Client: My starting design is a minibinder against a DNA-binding MarR family transcriptional regulator from Actinomycetes. How does it sit?

Target: MATTDDDAGIDYADLAEIVLTVAREIRLRETDLGDTISLTPSNTQVMRYIDTHPGATPSETAEATGLLRSNLSTAIRELEQIGFIEKRRDEHDGRGVRLHSTPTAVANLARVRERWAEDAARVLGKPTGVPQATKLLRRLGEGLADERRRSGARWKRNQM

Starting design: DLRRRYRRFRRFFRRYFRRYADDGGGDGNLSEEEFRDLFEVFKAVAEVFFPDVDLSEAELWDLFLEFIRELLRQ

The two are predicted to dock like this:
């Protein structure tokens, strides 16, 4: 039971459970978004990657998201159909395509983020500690994602 | 309060612009196509934050240029 902490009230399992609970509550409220569109988990993964990597190729997107190519193809089609992404010709590779977010998708993201902020402010008021909590959770999430990507690359390499 | 909305608008678009610039041409110059793309996003996002403000496209373009100039100065 010896963790590396002084164990003065640090409960990482409780933290993880609380994060999952908050995420569930936020997602439940997305069904009442008006003109805002809520995406499936797969489409959210794809859209998030394209938002942060404009011009990504489908191959780059598949590798980054971990989606099977068939699932990625379906997500791209659905996102294109609702007007959230567009394909552009790759100027350096005439046969390739690059995926870009549309203004419609970026506006939708803005509406979602504004709703998140409104809901949080309504419940919390003007708390202290938000920047510190945000920094901690970002560090945790990025660290876990890094470990997953390294484990996936190691597993794939070992099986070749 | 328009001031608060403007501050939130600036924060959102700055976050988007930073990622766009990091993945773009990479040499600090925006192509005409990239600049046009950013303006379309600017207009769409401005409608989210300022739905009650009736700005012409020309006024939005002037605000966009001022905003981009400010971002590049940083």
């Amino acid at each position: 039971m010896a963790t590396t902490d002084d164990d003065a009230g640090i409960d990482y399992a409780d933290l993880a459970e609380i994060v999952l609970t908050v995420a569930r509550e936020i997602r439940l409220r997305e069904t009442d978004l008006g003109d805002t569109i809520s995406l499936t988990p797969s489409n959210t993964q794809v859209m998030r990657y394209i938002d942060t990597h404009p011009g990504a190729t489908p191959s780059e997107t598949a590798e980054a998201t971990g989606l099977l190519r068939s699932n990625l193809s379906t997500a791209i089609r659905e996102l294109e159909q609702i007007g959230f992404i567009e394909k552009r010709r790759d100027e350096h590779d005439g046969r390739g395509v690059r995926l870009h977010s549309t203004p419609t998708a970026v506006a939708n993201l803005a509406r979602v983020r504004e709703r998140w902020a409104e809901d949080a402010a309504r419940v919390l008021g003007k708390p202290t500690g938000v920047p510190q909590a945000t920094k901690l959770l970002r560090r945790l999430g990025e660290g876990l994602a890094d470990e997953r990507r390294r484990s996936g690359a190691r597993w794939k390499r070992n099986q070749m | 309060d328009l001031r608060r909305r403007y501050r939130r608008f600036r924060r959102f678009f700055r976050r988007y612009f930073r990622r766009y610039a990091d993945d773009g041409g990479g040499d600090g110059n925006l192509s005409e196509e990239e600049f046009r793309d950013l303006f379309e996003v600017f207009k769409a996002v401005a409608e989210v934050f300022f739905p009650d403000v009736d700005l012409s496209e020309a006024e939005l373009w002037d605000l966009f240029l001022e905003f981009i100039r400010e971002l590049l100065r940083q």

Consultant: The structures are predicted, and every outcome is computed from them rather than measured. Binder F12 and Y16 on helix 1, with V41, A44, V45 and V48 on helix 2, cover a mostly nonpolar helical patch around target V106 and A110. At the edges, binder R8 and F49 meet target E114, binder E33 and D37 pair with target R88, and binder R19, Y20 and D23 rest against target T52, H53 and P54.

Client: What do R8V, Y16H and A44F do?

Consultant: Predicted binding is far weaker, with no reliable pose. R8V removes the salt bridge to target E114, Y16H puts a more polar ring beside target V106, and A44F may crowd target P103. Any could be responsible.

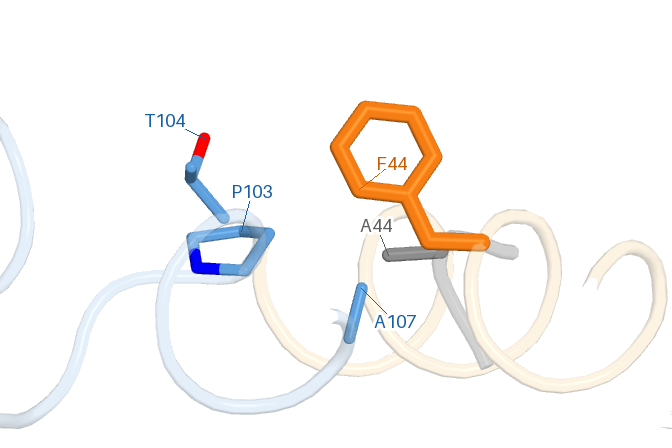
A44F near target P103 and A107, with the old side chain gray, the new one orange and target residues blue. Here and below, any dashes link polar atoms that lie close in one sampled model; only those that persist from model to model count as bonds in the text.

Client: And F12S, R15E, E33W and D37E?

Consultant: The calculation strongly disfavors this mutant and cannot place it confidently. Serine probably cannot replace F12's packing against target V106, L109, A110 and R113, while E33W forfeits a salt bridge. Reversing R15's charge beside target R113 brings no rescue.

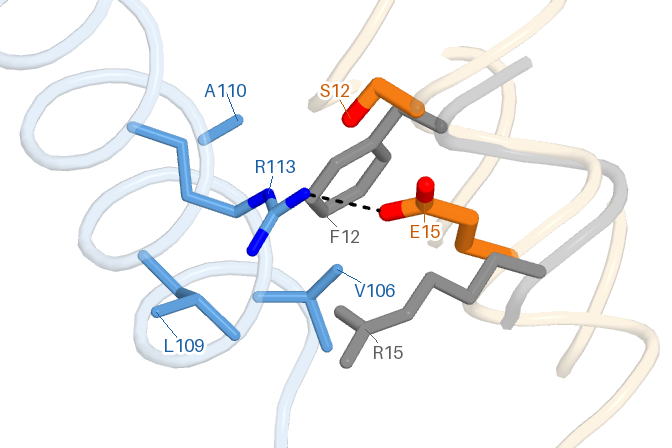
F12S and R15E beside target V106, L109, A110 and R113.

Client: What about R8Y, D23N and D37A?

Consultant: The modelled interface deteriorates. Y8 only grazes target E114, A37 leaves target R88, and N23 keeps target H53 but loses P54. The missing salt bridges at binder positions 8 and 37 are plausible causes.

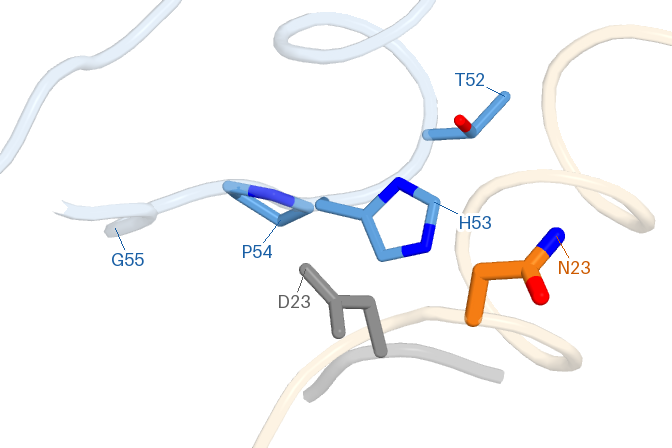
D23N beside target H53 and P54.

Client: How do R8L, Y16F and F49M fare?

Consultant: They are predicted to diminish binding sharply, leaving the pose uncertain. Target E114 loses both its charged partner and its aromatic neighbor, which may matter more than the hydroxyl removed near target V106.

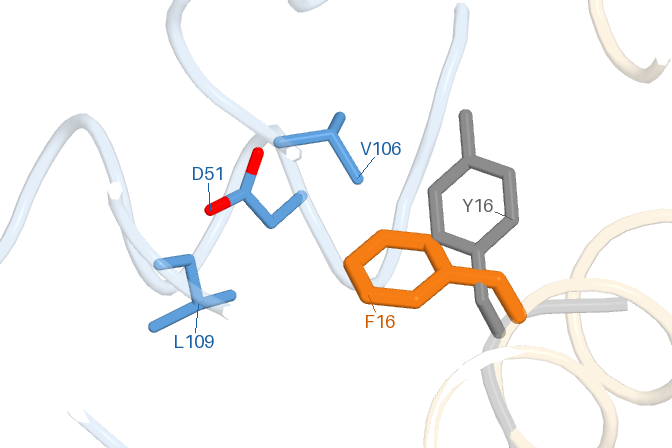
Y16F near target D51, V106 and L109.

Client: What happens with R19I, Y20H, E40D and V48P?

Consultant: Predicted binding is weaker. I19 keeps target T52 and adds P54, and the other substituted positions retain their contacts, but binder E33 loses target R88. Proline may strain helix 2 even while touching target A107, A110 and R111.

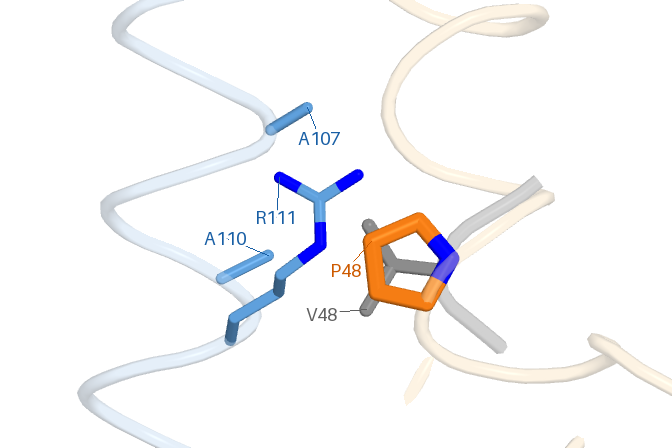
V48P against target A107, A110 and R111.

Client: And F12W, D23Q, D37F and A44V?

Consultant: The modelled interface deteriorates greatly. Although larger, W12 reaches only target V106 and A110, losing L109 and R113. F37 trades the salt bridge for packing on target T102 and P103, Q23 shifts from target H53 to T52, and V44 adds target A107. The new packing apparently cannot offset the losses.

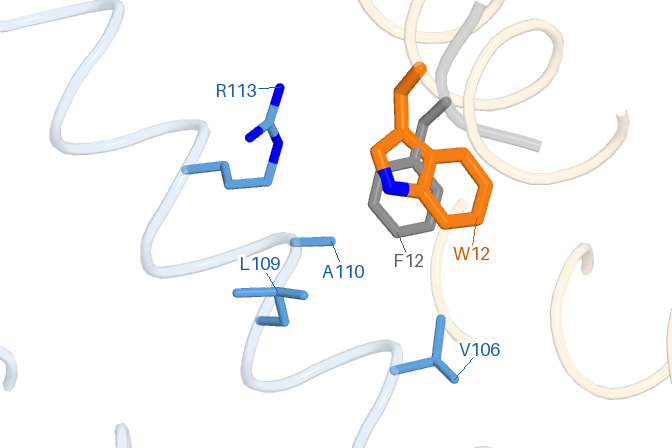
F12W beside target V106, L109, A110 and R113.

Client: What of D37E, A46F, F49Y and F67V?

Consultant: Predicted binding is about unchanged, so the start remains the running best. Y49 adds a hydrogen bond to target E114, E37 preserves the bridge to target R88, and binder positions 46 and 67 make no lasting contact. Binder Y20 loses target P54 and binder E33 loses its bridge, perhaps cancelling any gain.

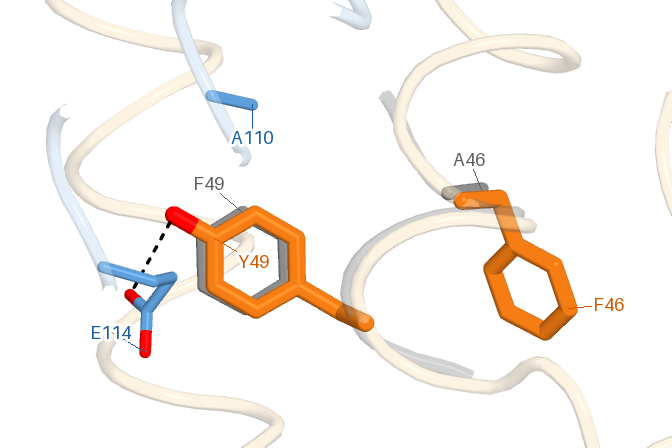
F49Y and A46F, with target A110 and E114.

Client: How about E33A, E40L and F49W?

Consultant: This mutant is heavily disfavored by the calculation, and no dependable pose emerges. E33A removes a partner of target R88, and tryptophan may be too bulky beside target E114. Binder E40 only brushes target P103 to begin with.

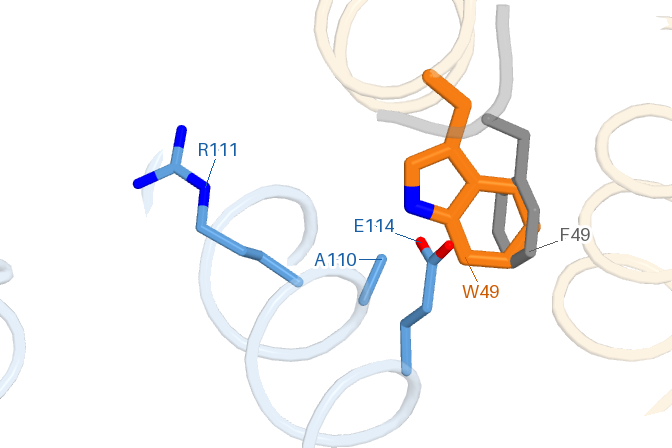
F49W near target A110, R111 and E114.

Client: And F12I, R15F, Y16E and Y20L?

Consultant: Predicted binding is much weaker, without a trustworthy pose. The rings covering target V106 and P54 disappear, and Y16E brings a charge to a nonpolar surface, where burial is probably costly.

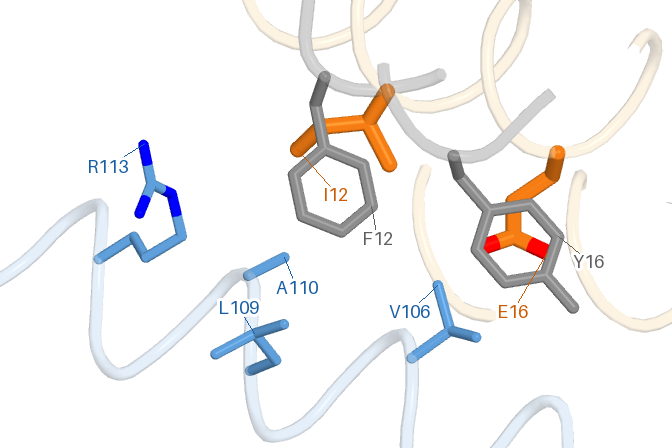
F12I and Y16E beside target V106, L109, A110 and R113.

Client: What comes of R19L, D37E, V41A and F49P?

Consultant: The calculation disfavors them severely and leaves the placement unresolved. V41A shortens a side chain lying against target P103 and V106, while F49P removes the aromatic ring at target E114 and may distort helix 2.

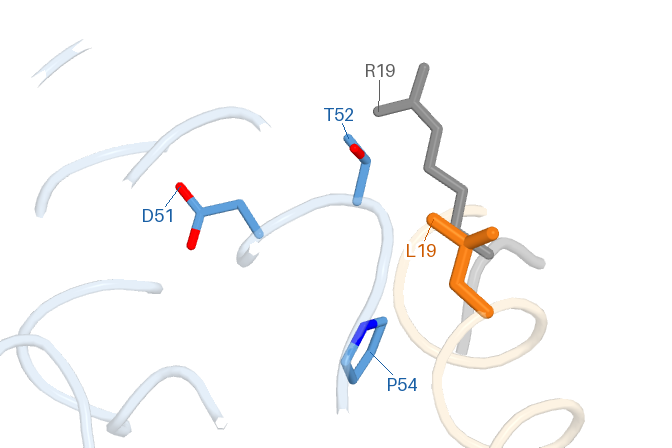
R19L near target D51, T52 and P54.

Client: What about E33R, V45I and F49G?

Consultant: They are predicted to diminish binding greatly, with no convincing pose. E33R turns attraction to target R88 into likely repulsion, V45I adds bulk at target V106, and glycine offers target E114 no side chain.

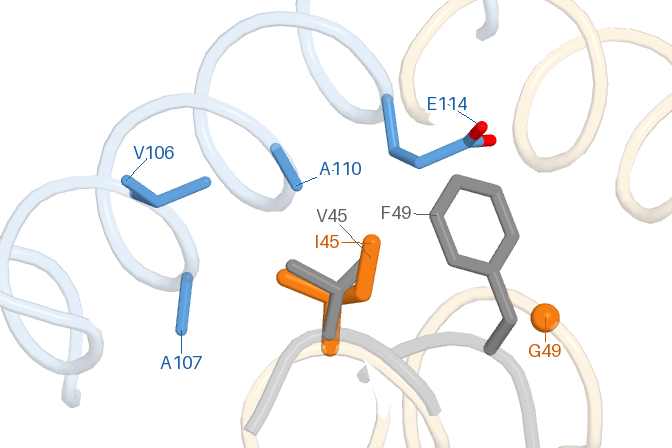
V45I and F49G, with target V106, A110 and E114.

Client: How do R10Y, R19Y, A21V and F49Y fare?

Consultant: The modelled interface improves, and this mutant becomes the running best. Y49 keeps its ring against target E114 and adds a hydrogen bond, a natural pairing of hydroxyl and carboxylate. Y19 touches target T52 as arginine does, while binder positions 10 and 21 stay off the target. The hydrogen bond may help, but it also appears in the earlier F49Y mutant without a net gain, so the credit remains uncertain.

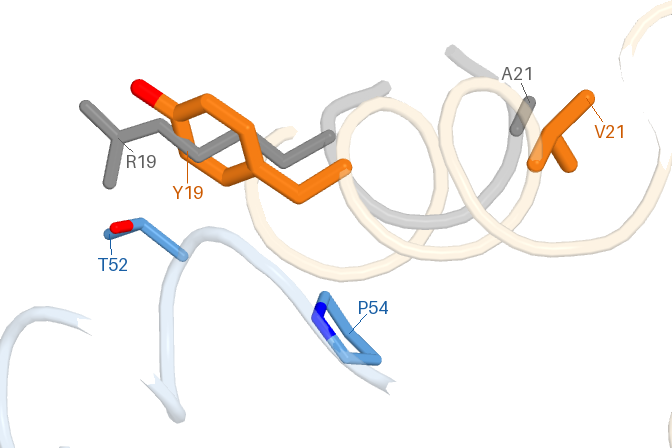
R19Y and A21V, with target T52 and P54.

Client: On that background, what do G28L, D37E and A46W do?

Consultant: Predicted binding is weaker. E37 keeps the bridge to target R88, and binder positions 28 and 46 have no stable contact before or after. Binder D23 loses target H53, but the substituted residues' own contacts don't explain the decline.

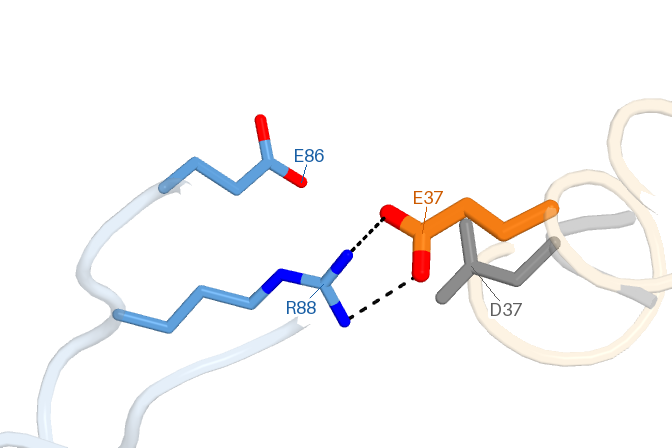
D37E near target E86 and R88.

Client: And D23Y, E34Q and D37E?

Consultant: These are predicted to boost binding, and all three enter the running best. Where D23 touches only target H53, Y23 covers both H53 and P54, plausibly because a broad aromatic face suits those rings. Binder Y20 gives up target P54, E37 retains the salt bridge, and Q34 stays off the target. No substitution is isolated here.

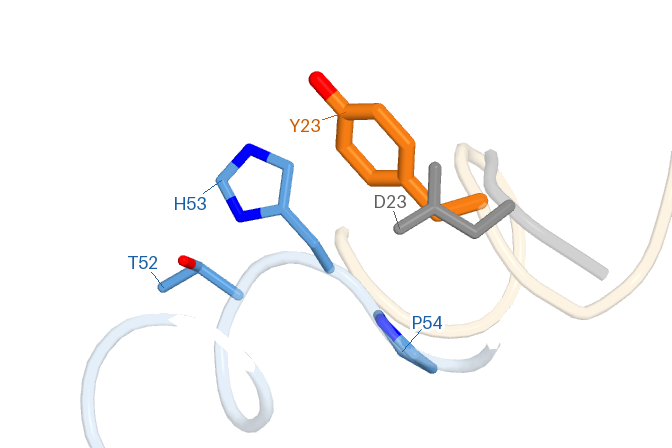
D23Y beside target T52, H53 and P54.

Client: From there, what about F12L, E37K and V45A?

Consultant: Predicted binding is far weaker, and the pose becomes unreliable. F12L and V45A shrink the cover over target V106, probably leaving gaps, while E37K replaces target R88's acidic partner with a like charge.

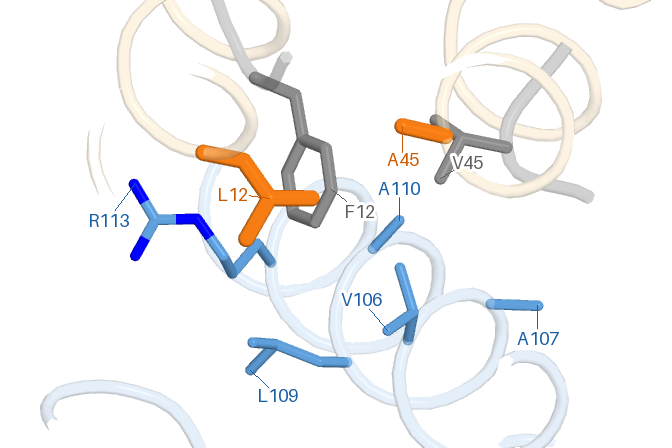
F12L and V45A near target V106, L109 and A110.

Client: What happens with F12E, Y19Q, E37D and V48T?

Consultant: The calculation strongly disfavors them, yielding no credible pose. F12E and V48T put charged or polar groups by the nonpolar patch around target A110, likely making water harder to displace. Y19Q also removes the ring at target T52.

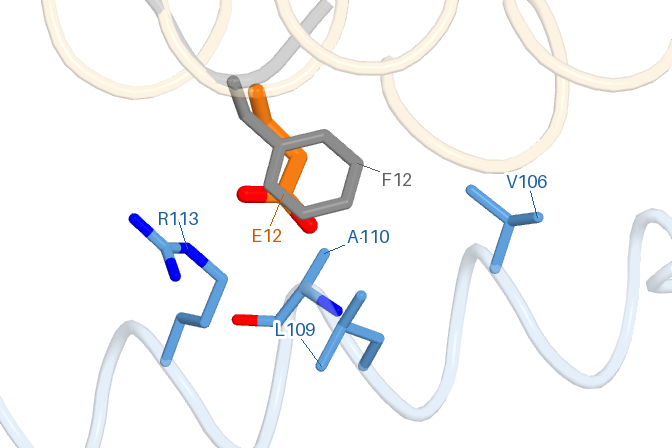
F12E laid onto the earlier design's pose, with target V106, L109, A110 and R113.

Client: And R8K, E37D and Y49D?

Consultant: Binding is predicted to diminish steeply, with the placement in doubt. Y49D replaces a hydrogen-bonding ring with an acid that probably repels target E114, and lysine may not reproduce R8's bridge to that residue. E37D merely restores the starting residue.

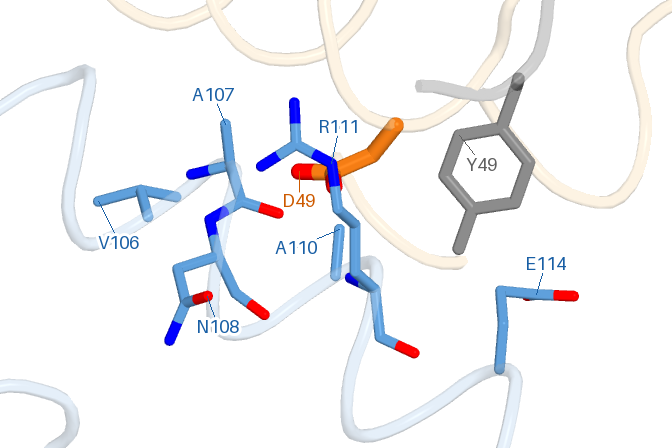
Y49D laid onto the earlier design's pose, with target A110, R111 and E114.

Client: Which design is best overall?

Consultant: The one carrying R10Y, R19Y, A21V, D23Y, E34Q, D37E and F49Y. Its predicted binding is far stronger than the start's, and its interface is modelled with confidence.

Final design: DLRRRYRRFYRFFRRYFRYYVDYGGGDGNLSEEQFRELFEVFKAVAEVYFPDVDLSEAELWDLFLEFIRELLRQ

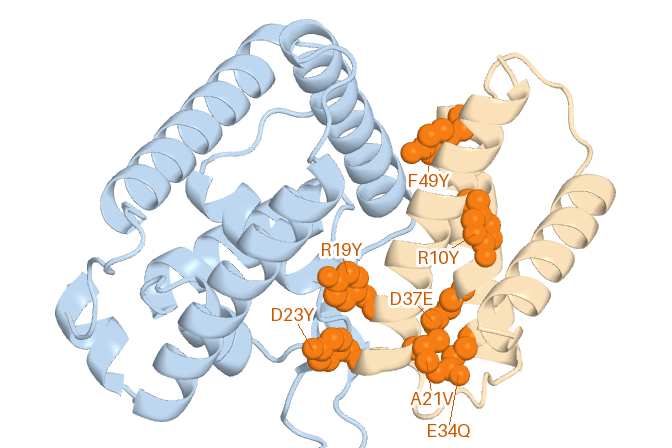
The final complex, with the target pale blue, the binder pale orange and side chains that differ from the start as orange spheres.

Client: What does this target want from a binder?

Consultant: The predictions favor a nonpolar center over the target helix around V106 and A110: aromatic F12 and Y16 on the binder, alongside compact V41, A44, V45 and V48. At the edges, they favor binder R8 and Y49 for target E114, an acid at binder position 37 for target R88, and tyrosines at binder positions 19 and 23 for target T52, H53 and P54. Either aspartate or glutamate at position 37 makes the bridge.

They disfavor mutants that replace binder F12 or R8, drop the acid at position 37, make the center polar, or put proline in helix 2. At binder position 49, only phenylalanine and tyrosine appear in designs that hold up. Because the substitutions always come in groups, each single-position preference is an inference.